# A helical minibinder against YtxJ, one substitution at a time

The starting design is a 68-residue minibinder that rests its second and third helices against the bacillithiol system redox-active protein YtxJ, from Bacilli.

Target sequence: MIEVSTENEWQEQVSHVMTPYLLFKHSTTCPISAGAYREVVRFDQRGELPIYLVKVIESRPLSLQLADVFHVPHASPQVILMNKGNPVWNTSHGRITEKNLLAAVSSVSNL

Starting design: STEALVREIREIAREMTDPYDIQELLSIIDAVEELLESPVYSPRRTEELIRQMLRYARRIRAAARARQ

This is the structural model for those sequences.
């Protein structure tokens, strides 16, 4: 799992990626986001696709930019599945589970 | 009481003027409603989590005030 903190880092590392990846918007001070973090870490160990972490409080400008550009209403914790540079699925809060992540990623792989 | 905690979180949400802070507070309210609707935890544990969510909402309000 790769943390991205700034708009410049996003432009350099992620904005050009056209293959599937997960964007994880995480709040380090939110108790519900801690549970989601554990689920995402477990899923990342499967090595299915890249996962980029954005800390919503510490990296507020980047988090704002991503919600605006992708037209996905902000939530935290939130996971967004990206494919071909577009958001194709998202979920938030207690719905962020290893099972749900696998199901969403598998459906994109079958397309 | 749990009702009082939820009421304060909603009051904080109504104070927000920045659209991003509004969306974050709405996200908190959605999470709290999920906890109440699908009781995975004991009532005591649920109330403790909601109290922690109120502390988080208060931090967002404090940060918003500092930016103004």
């Amino acid at each position: 799992m790769i943390e991205v903190s700034t708009e410049n880092e996003w432009q350099e590392q992620v904005s050009h990626v056209m293959t599937p990846y997960l964007l994880f918007k995480h709040s380090t001070t939110c108790p519900i986001s801690a549970g989601a973090y554990r689920e995402v870490v477990r899923f990342d160990q499967r090595g299915e696709l890249p996962i980029y972490l954005v800390k919503v409080i510490e990296s507020r400008p980047l988090s704002l930019q991503l919600a605006d550009v992708f037209h996905v209403p902000h939530a935290s914790p939130q996971v967004i599945l990206m494919n071909k540079g577009n958001p194709v699925w998202n979920t938030s809060h207690g719905r962020i589970t290893e099972k749900n992540l696998l199901a969403a990623v598998s459906s994109v792989s079958n397309l | 009481s749990t009702e009082a905690l939820v009421r304060e979180i909603r009051e904080i949400a109504r104070e927000m003027t920045d659209p991003y802070d509004i969306q974050e507070l709405l996200s908190i309210i959605d999470a709290v409603e999920e906890l109440l609707e699908s009781p995975v935890y004991s009532p005591r544990r649920t109330e403790e989590l909601i109290r922690q969510m109120l502390r988080y909402a208060r931090r967002i309000r404090a940060a918003a005030r500092a930016r103004q």

The binder's D18 and D21 form salt bridges with the target's R60, and the binder's Y20 lies alongside. Helix 2 then runs past the target's H74, A75 and S76 to reach its loop containing H93 and R95. Helix 3 covers the target's T29 through I32.

All structures and binding effects here come from computation, not from measurement. Each step makes one substitution in the parent, meaning the best design so far.

## Helix 3, away from the target

Problem: Step 1 changes R to E at position 55, where the arginine has no lasting contact with the target. Does reversing its charge matter?

Solution: The variant ranks better and becomes the parent. E55 makes no lasting contact either, and the binder's E34 loses a hydrogen bond to the target's H93, so the contacts do not explain the gain.

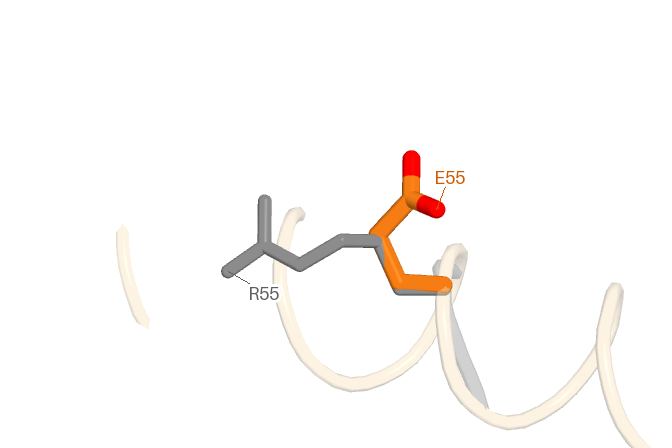
R to E at position 55, with the old side chain gray and the new one orange; target residues, otherwise blue, are too distant to appear. Only one of the repeated predictions is pictured each time, with dashes for its possible hydrogen bonds; the text follows the consensus of the predictions, so the two can differ.

## Helix 2 and the patch around the target's R60

Problem: Step 2 changes Y to F at position 20. The tyrosine lies against the target's R60, S63, L64 and H74, hydrogen bonding to S63 and H74. What happens without its hydroxyl?

Solution: The substitution is predicted to be very helpful, and F20 joins E55 in the parent. The ring leaves the target's H74, keeps R60, S63 and L64, and gains V56 and I57. Elsewhere, the binder's L49 picks up the target's P31 and I32, while some contacts go, including the hydrogen bond from the binder's Q23 to the target's H74 backbone. A purely nonpolar ring probably settles better among these hydrophobic side chains, outweighing the lost hydrogen bonds.

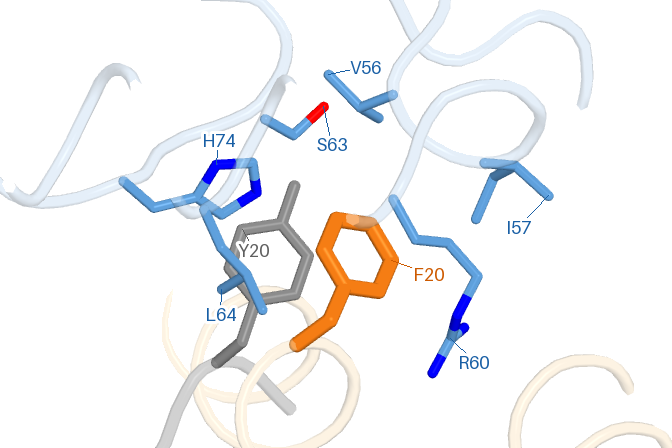
Y to F at position 20, with the target's V56, I57, R60, S63, L64 and H74.

## Helix 1

Problem: Step 3 changes V to R at position 6. The valine has no consistent partner on the target. What does a long, charged side chain do here?

Solution: The ranking hardly moves, and the parent stays. R6 finds no consistent partner either. The binder's L49 loses touch with the target's P31 and I32, apparently at little cost.

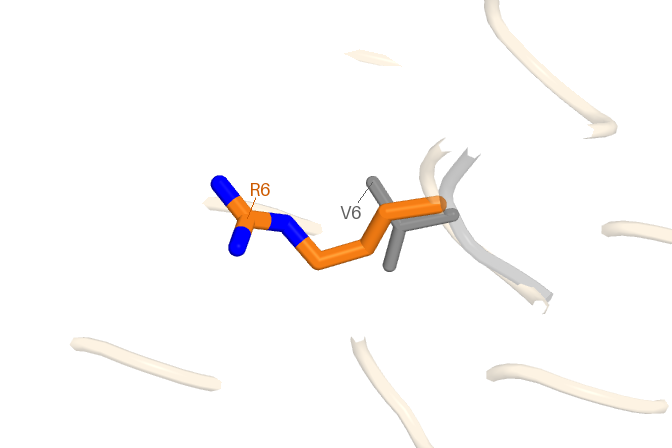
V to R at position 6, with no target residue near enough to draw.

## Helix 3 and the surface around the target's P31

Problem: Step 4 changes Q to L at position 52, where the glutamine rests on the target's P31. Does the proline prefer a nonpolar neighbor?

Solution: Leucine is predicted to be harmless but no improvement, so it is not kept. It touches the same proline, while the binder's L49 again loses its target contacts. This spot seems to accept either a polar or a nonpolar side chain of similar size.

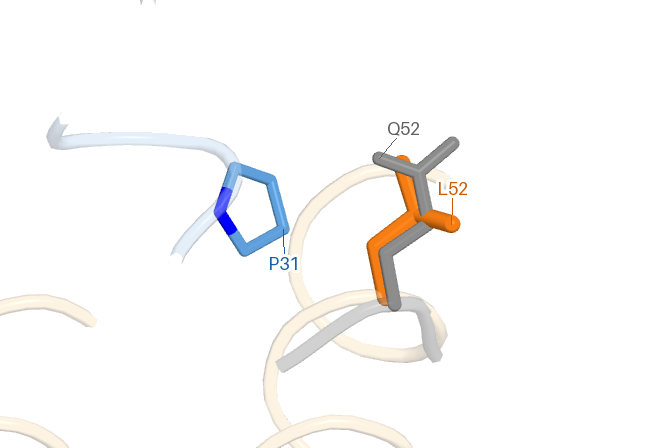
Q to L at position 52, beside the target's P31.

Problem: Step 5 changes L to F at position 49. The leucine touches the target's P31 and I32. How does a larger hydrophobic group fare?

Solution: It ranks far worse. F49 reaches only I32, and the binder's M53 also loses the target's P31. Since the leucine's contacts disappear harmlessly in other steps, the likelier problem is a rigid ring disturbing the packing around it.

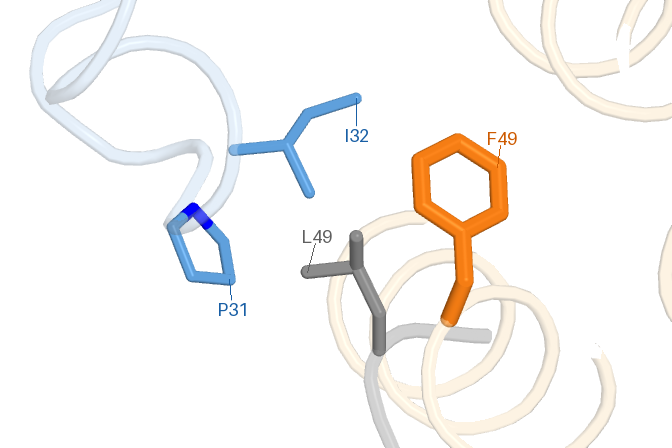
L to F at position 49, with the target's P31 and I32.

Problem: Step 6 changes Y to I at position 56. The tyrosine hydrogen bonds to the target's S27 and lies over its T29 and C30. Can an aliphatic side chain fill that role?

Solution: The swap is predicted to be very harmful. No reliable binding arrangement emerges, so new contacts cannot be assigned. Isoleucine lacks the reach, flat face and hydroxyl of tyrosine, and any of these may matter.

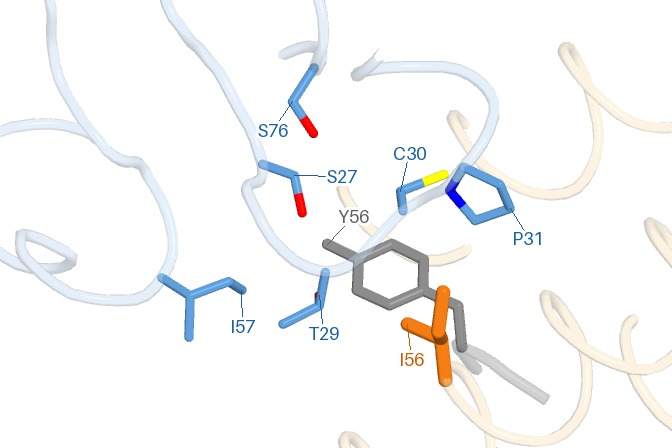
Y to I at position 56, with target residues including S27, T29 and C30.

## Helix 2, from the target's R95 to its R60

Problem: Step 7 changes E to R at position 34. In the parent, the glutamate forms a salt bridge with the target's R95 and a hydrogen bond to its G94 backbone. What does this charge reversal do?

Solution: The design ranks far worse, and its placement on the target is uncertain. Putting a positive charge beside the target's R95 plausibly turns attraction into repulsion.

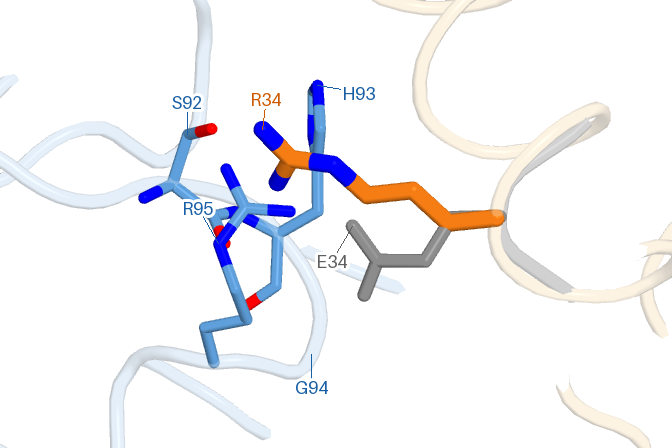
E to R at position 34, overlaid on the parent's pose, with the target's S92, H93, G94 and R95.

Problem: Step 8 changes D to E at position 21, where the aspartate pairs with the target's R60. Are the two acids interchangeable?

Solution: Glutamate is predicted to be strongly harmful. The salt bridge survives, but the binder's F20 loses the target's S63, and the binder's L49 slips off the target. Fitting an extra methylene into the same bridge may nudge the binder out of position.

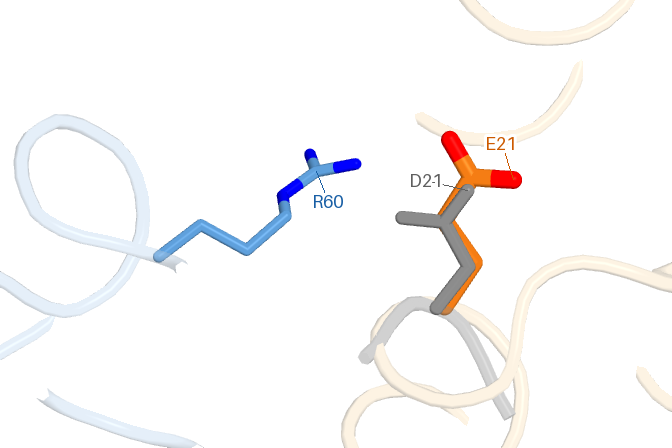
D to E at position 21, beside the target's R60.

Problem: Step 9 changes F to K at position 20. The ring sits among the target's V56, I57, R60, S63 and L64. How does a flexible, charged chain compare?

Solution: Lysine ranks far worse, leaving no dependable model of the complex. Its charge is probably unwelcome both among hydrophobic side chains and next to the target's R60.

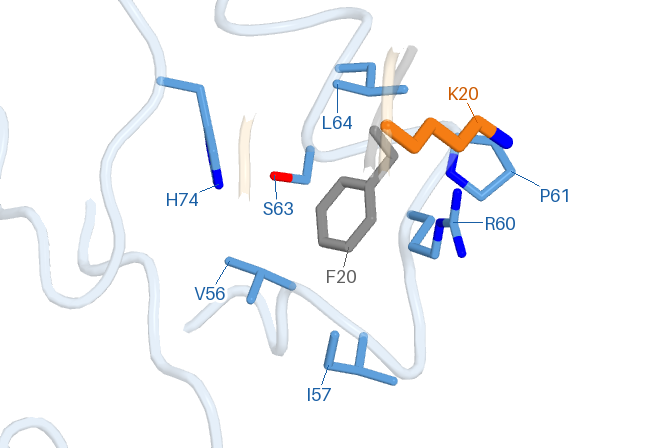
F to K at position 20, with target residues including V56, I57, R60 and L64.

Problem: Step 10 changes E to L at position 34, replacing the acid that engages the target's G94 backbone and R95. Can nonpolar packing serve instead?

Solution: The predicted effect is very harmful. L34 leans on the target's R95 but forms neither polar interaction, and the binder's F20 and L49 lose contacts too. Together with the arginine result, this suggests that the site needs an acidic hydrogen bond acceptor, and that simply avoiding positive charge is not enough.

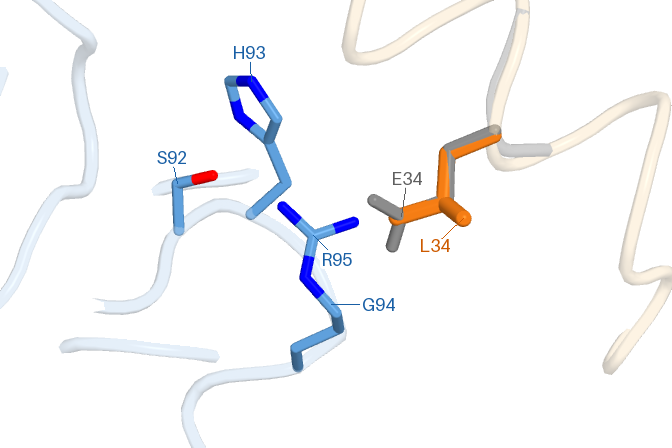
E to L at position 34, with the target's S92, H93, G94 and R95.

Problem: Step 11 changes D to N at position 21. The aspartate makes a salt bridge with the target's R60. Will a neutral group of the same shape do?

Solution: Asparagine ranks far worse than the parent. A hydrogen bond to R60 replaces the bridge, and the binder's F20 and L49 lose the same contacts as in step 8. Glutamate keeps the charge and asparagine keeps the length, so the position appears to need both.

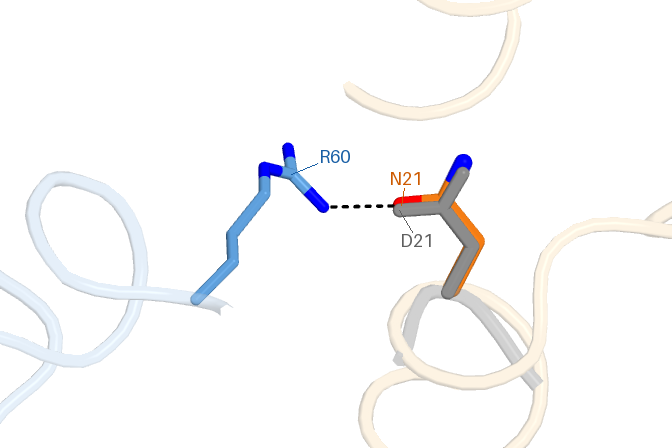
D to N at position 21, beside the target's R60.

## Helix 2 near the target's L64 and H74

Problem: Step 12 changes E to Y at position 24, where the glutamate hydrogen bonds to the target's H74 and S76. Does an aromatic ring suit this spot?

Solution: Tyrosine is predicted to be highly harmful, and the binder cannot be placed with confidence. The ring likely cannot reproduce the carboxylate's hydrogen bonds, and its bulk may add to the trouble.

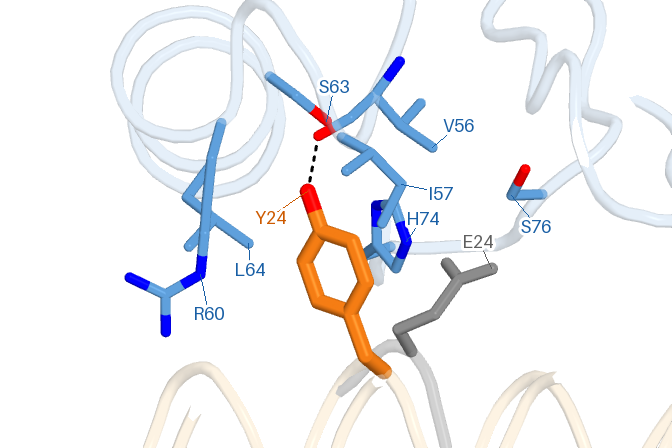
E to Y at position 24, with target residues including V56, I57, H74 and S76.

Problem: Step 13 changes F to A at position 20, removing the ring that contacts the target's V56, I57, R60, S63 and L64. How does the interface respond?

Solution: This design ranks worse. A20 retains only the target's R60 and L64. The binder's P19 and Q23 now touch that leucine, and Q23 hydrogen bonds to the target's S63, while the binder's E34 and L49 lose contacts. The neighbors may partly compensate for the missing ring.

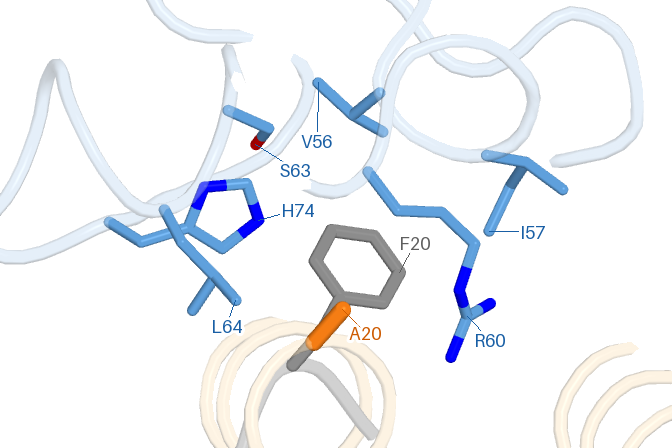
F to A at position 20, with the target's V56, I57, R60, S63, L64 and H74.

Problem: Step 14 changes F to I at position 20. Phenylalanine spans the target's patch from V56 and I57 to L64. Can another sizable hydrophobic residue do the same?

Solution: Isoleucine ranks far worse. It touches the target's R60, S63 and L64 but misses V56 and I57. The binder's E24 gains contacts with the target's S27 and I57, and the binder's E34 moves its hydrogen bond from the target's G94 to H93. Since alanine costs less, shape seems to matter beyond hydrophobicity: branching close to the backbone may shift how the helix sits.

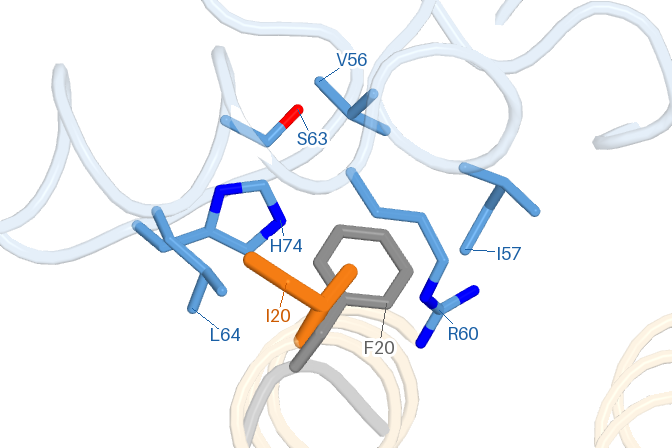
F to I at position 20, with the target's V56, I57, R60, S63, L64 and H74.

Problem: Step 15 changes E to N at position 24. Can a smaller amide take over the glutamate's hydrogen bonds to the target's H74 and S76?

Solution: The substitution is predicted to be very harmful, and the bound arrangement is unresolved. Bulk cannot be the cause here, so the glutamate's reach, its charge or both probably matter.

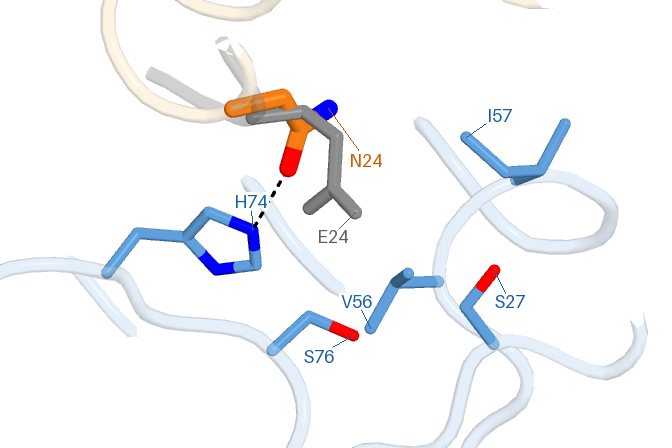
E to N at position 24, with the target's S27, V56, I57, H74 and S76.

Problem: Step 16 changes Q to K at position 23, where the glutamine rests against the target's H74. What does adding a positive charge do?

Solution: Lysine is predicted to be harmless, ranking about level with the parent, which is retained. K23 keeps the target's H74 and adds its L64. Both side chains can presumably pack through their methylenes while leaving their polar tips in water.

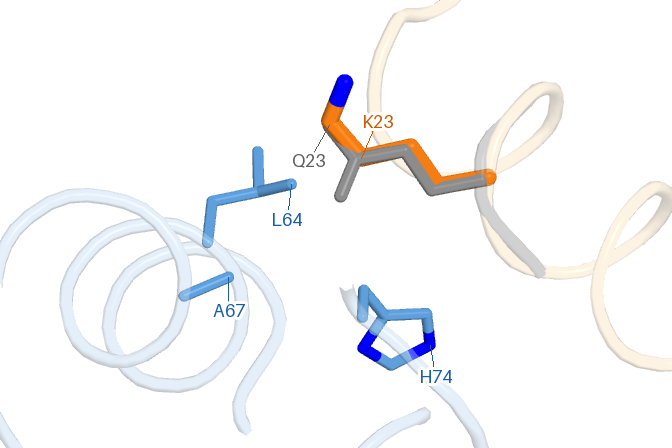
Q to K at position 23, with the target's L64, A67 and H74.

Problem: Step 17 changes E to R at position 24. How does a long, positive side chain fare in place of the acid that hydrogen bonds to the target's H74 and S76?

Solution: Arginine ranks far worse and yields no trustworthy placement. It has ample reach, but its side chain donates hydrogen bonds where glutamate accepts them. Taken with tyrosine and asparagine, it points to a need for a well-placed carboxylate.

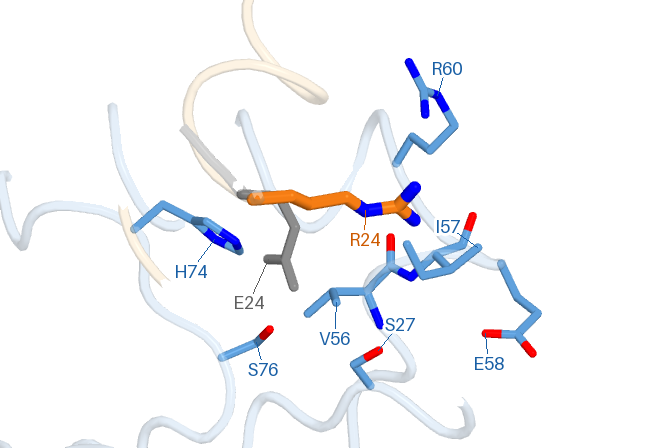
E to R at position 24, overlaid on the parent's pose, with target residues including R60, H74 and S76.

## The whole interface

The best design overall comes from step 2 and carries R to E at position 55 and Y to F at position 20. It ranks far better than the start, and its interface is predicted with confidence.

Final design: STEALVREIREIAREMTDPFDIQELLSIIDAVEELLESPVYSPRRTEELIRQMLEYARRIRAAARARQ

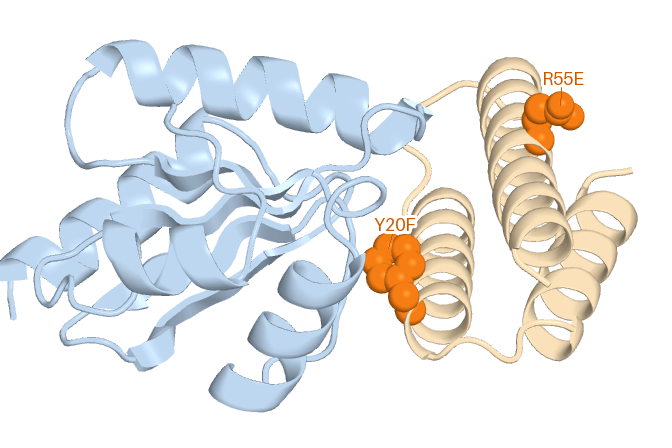
The final complex, with the target pale blue, the binder pale orange and the side chains that differ from the start as orange spheres.

## What YtxJ wants from a binder

The predictions favor a nonpolar aromatic ring at binder position 20, reaching the target's V56 and I57 as well as its R60, S63 and L64. Phenylalanine outranks the hydroxylated, branched, small and charged alternatives tried.

They also favor precisely placed acids along helix 2: aspartate at 21 for the target's R60, glutamate at 24 for its H74 and S76, and glutamate at 34 for its G94 backbone and R95. On helix 3, they prefer leucine at 49 beside the target's P31 and I32, and tyrosine at 56 against its S27, T29 and C30. Glutamate at 55 is favored for reasons the contacts do not reveal, while positions 6, 23 and 52 each tolerate the one substitution tried. The binder's D18, S27, A31 and M53 also meet the target, but their preferences are untested.

For predicted binding, the things to avoid are neutralizing or reversing the helix 2 acids, lengthening the side chain at 21, putting a bulky ring at 49, and giving up the rings at 20 and 56.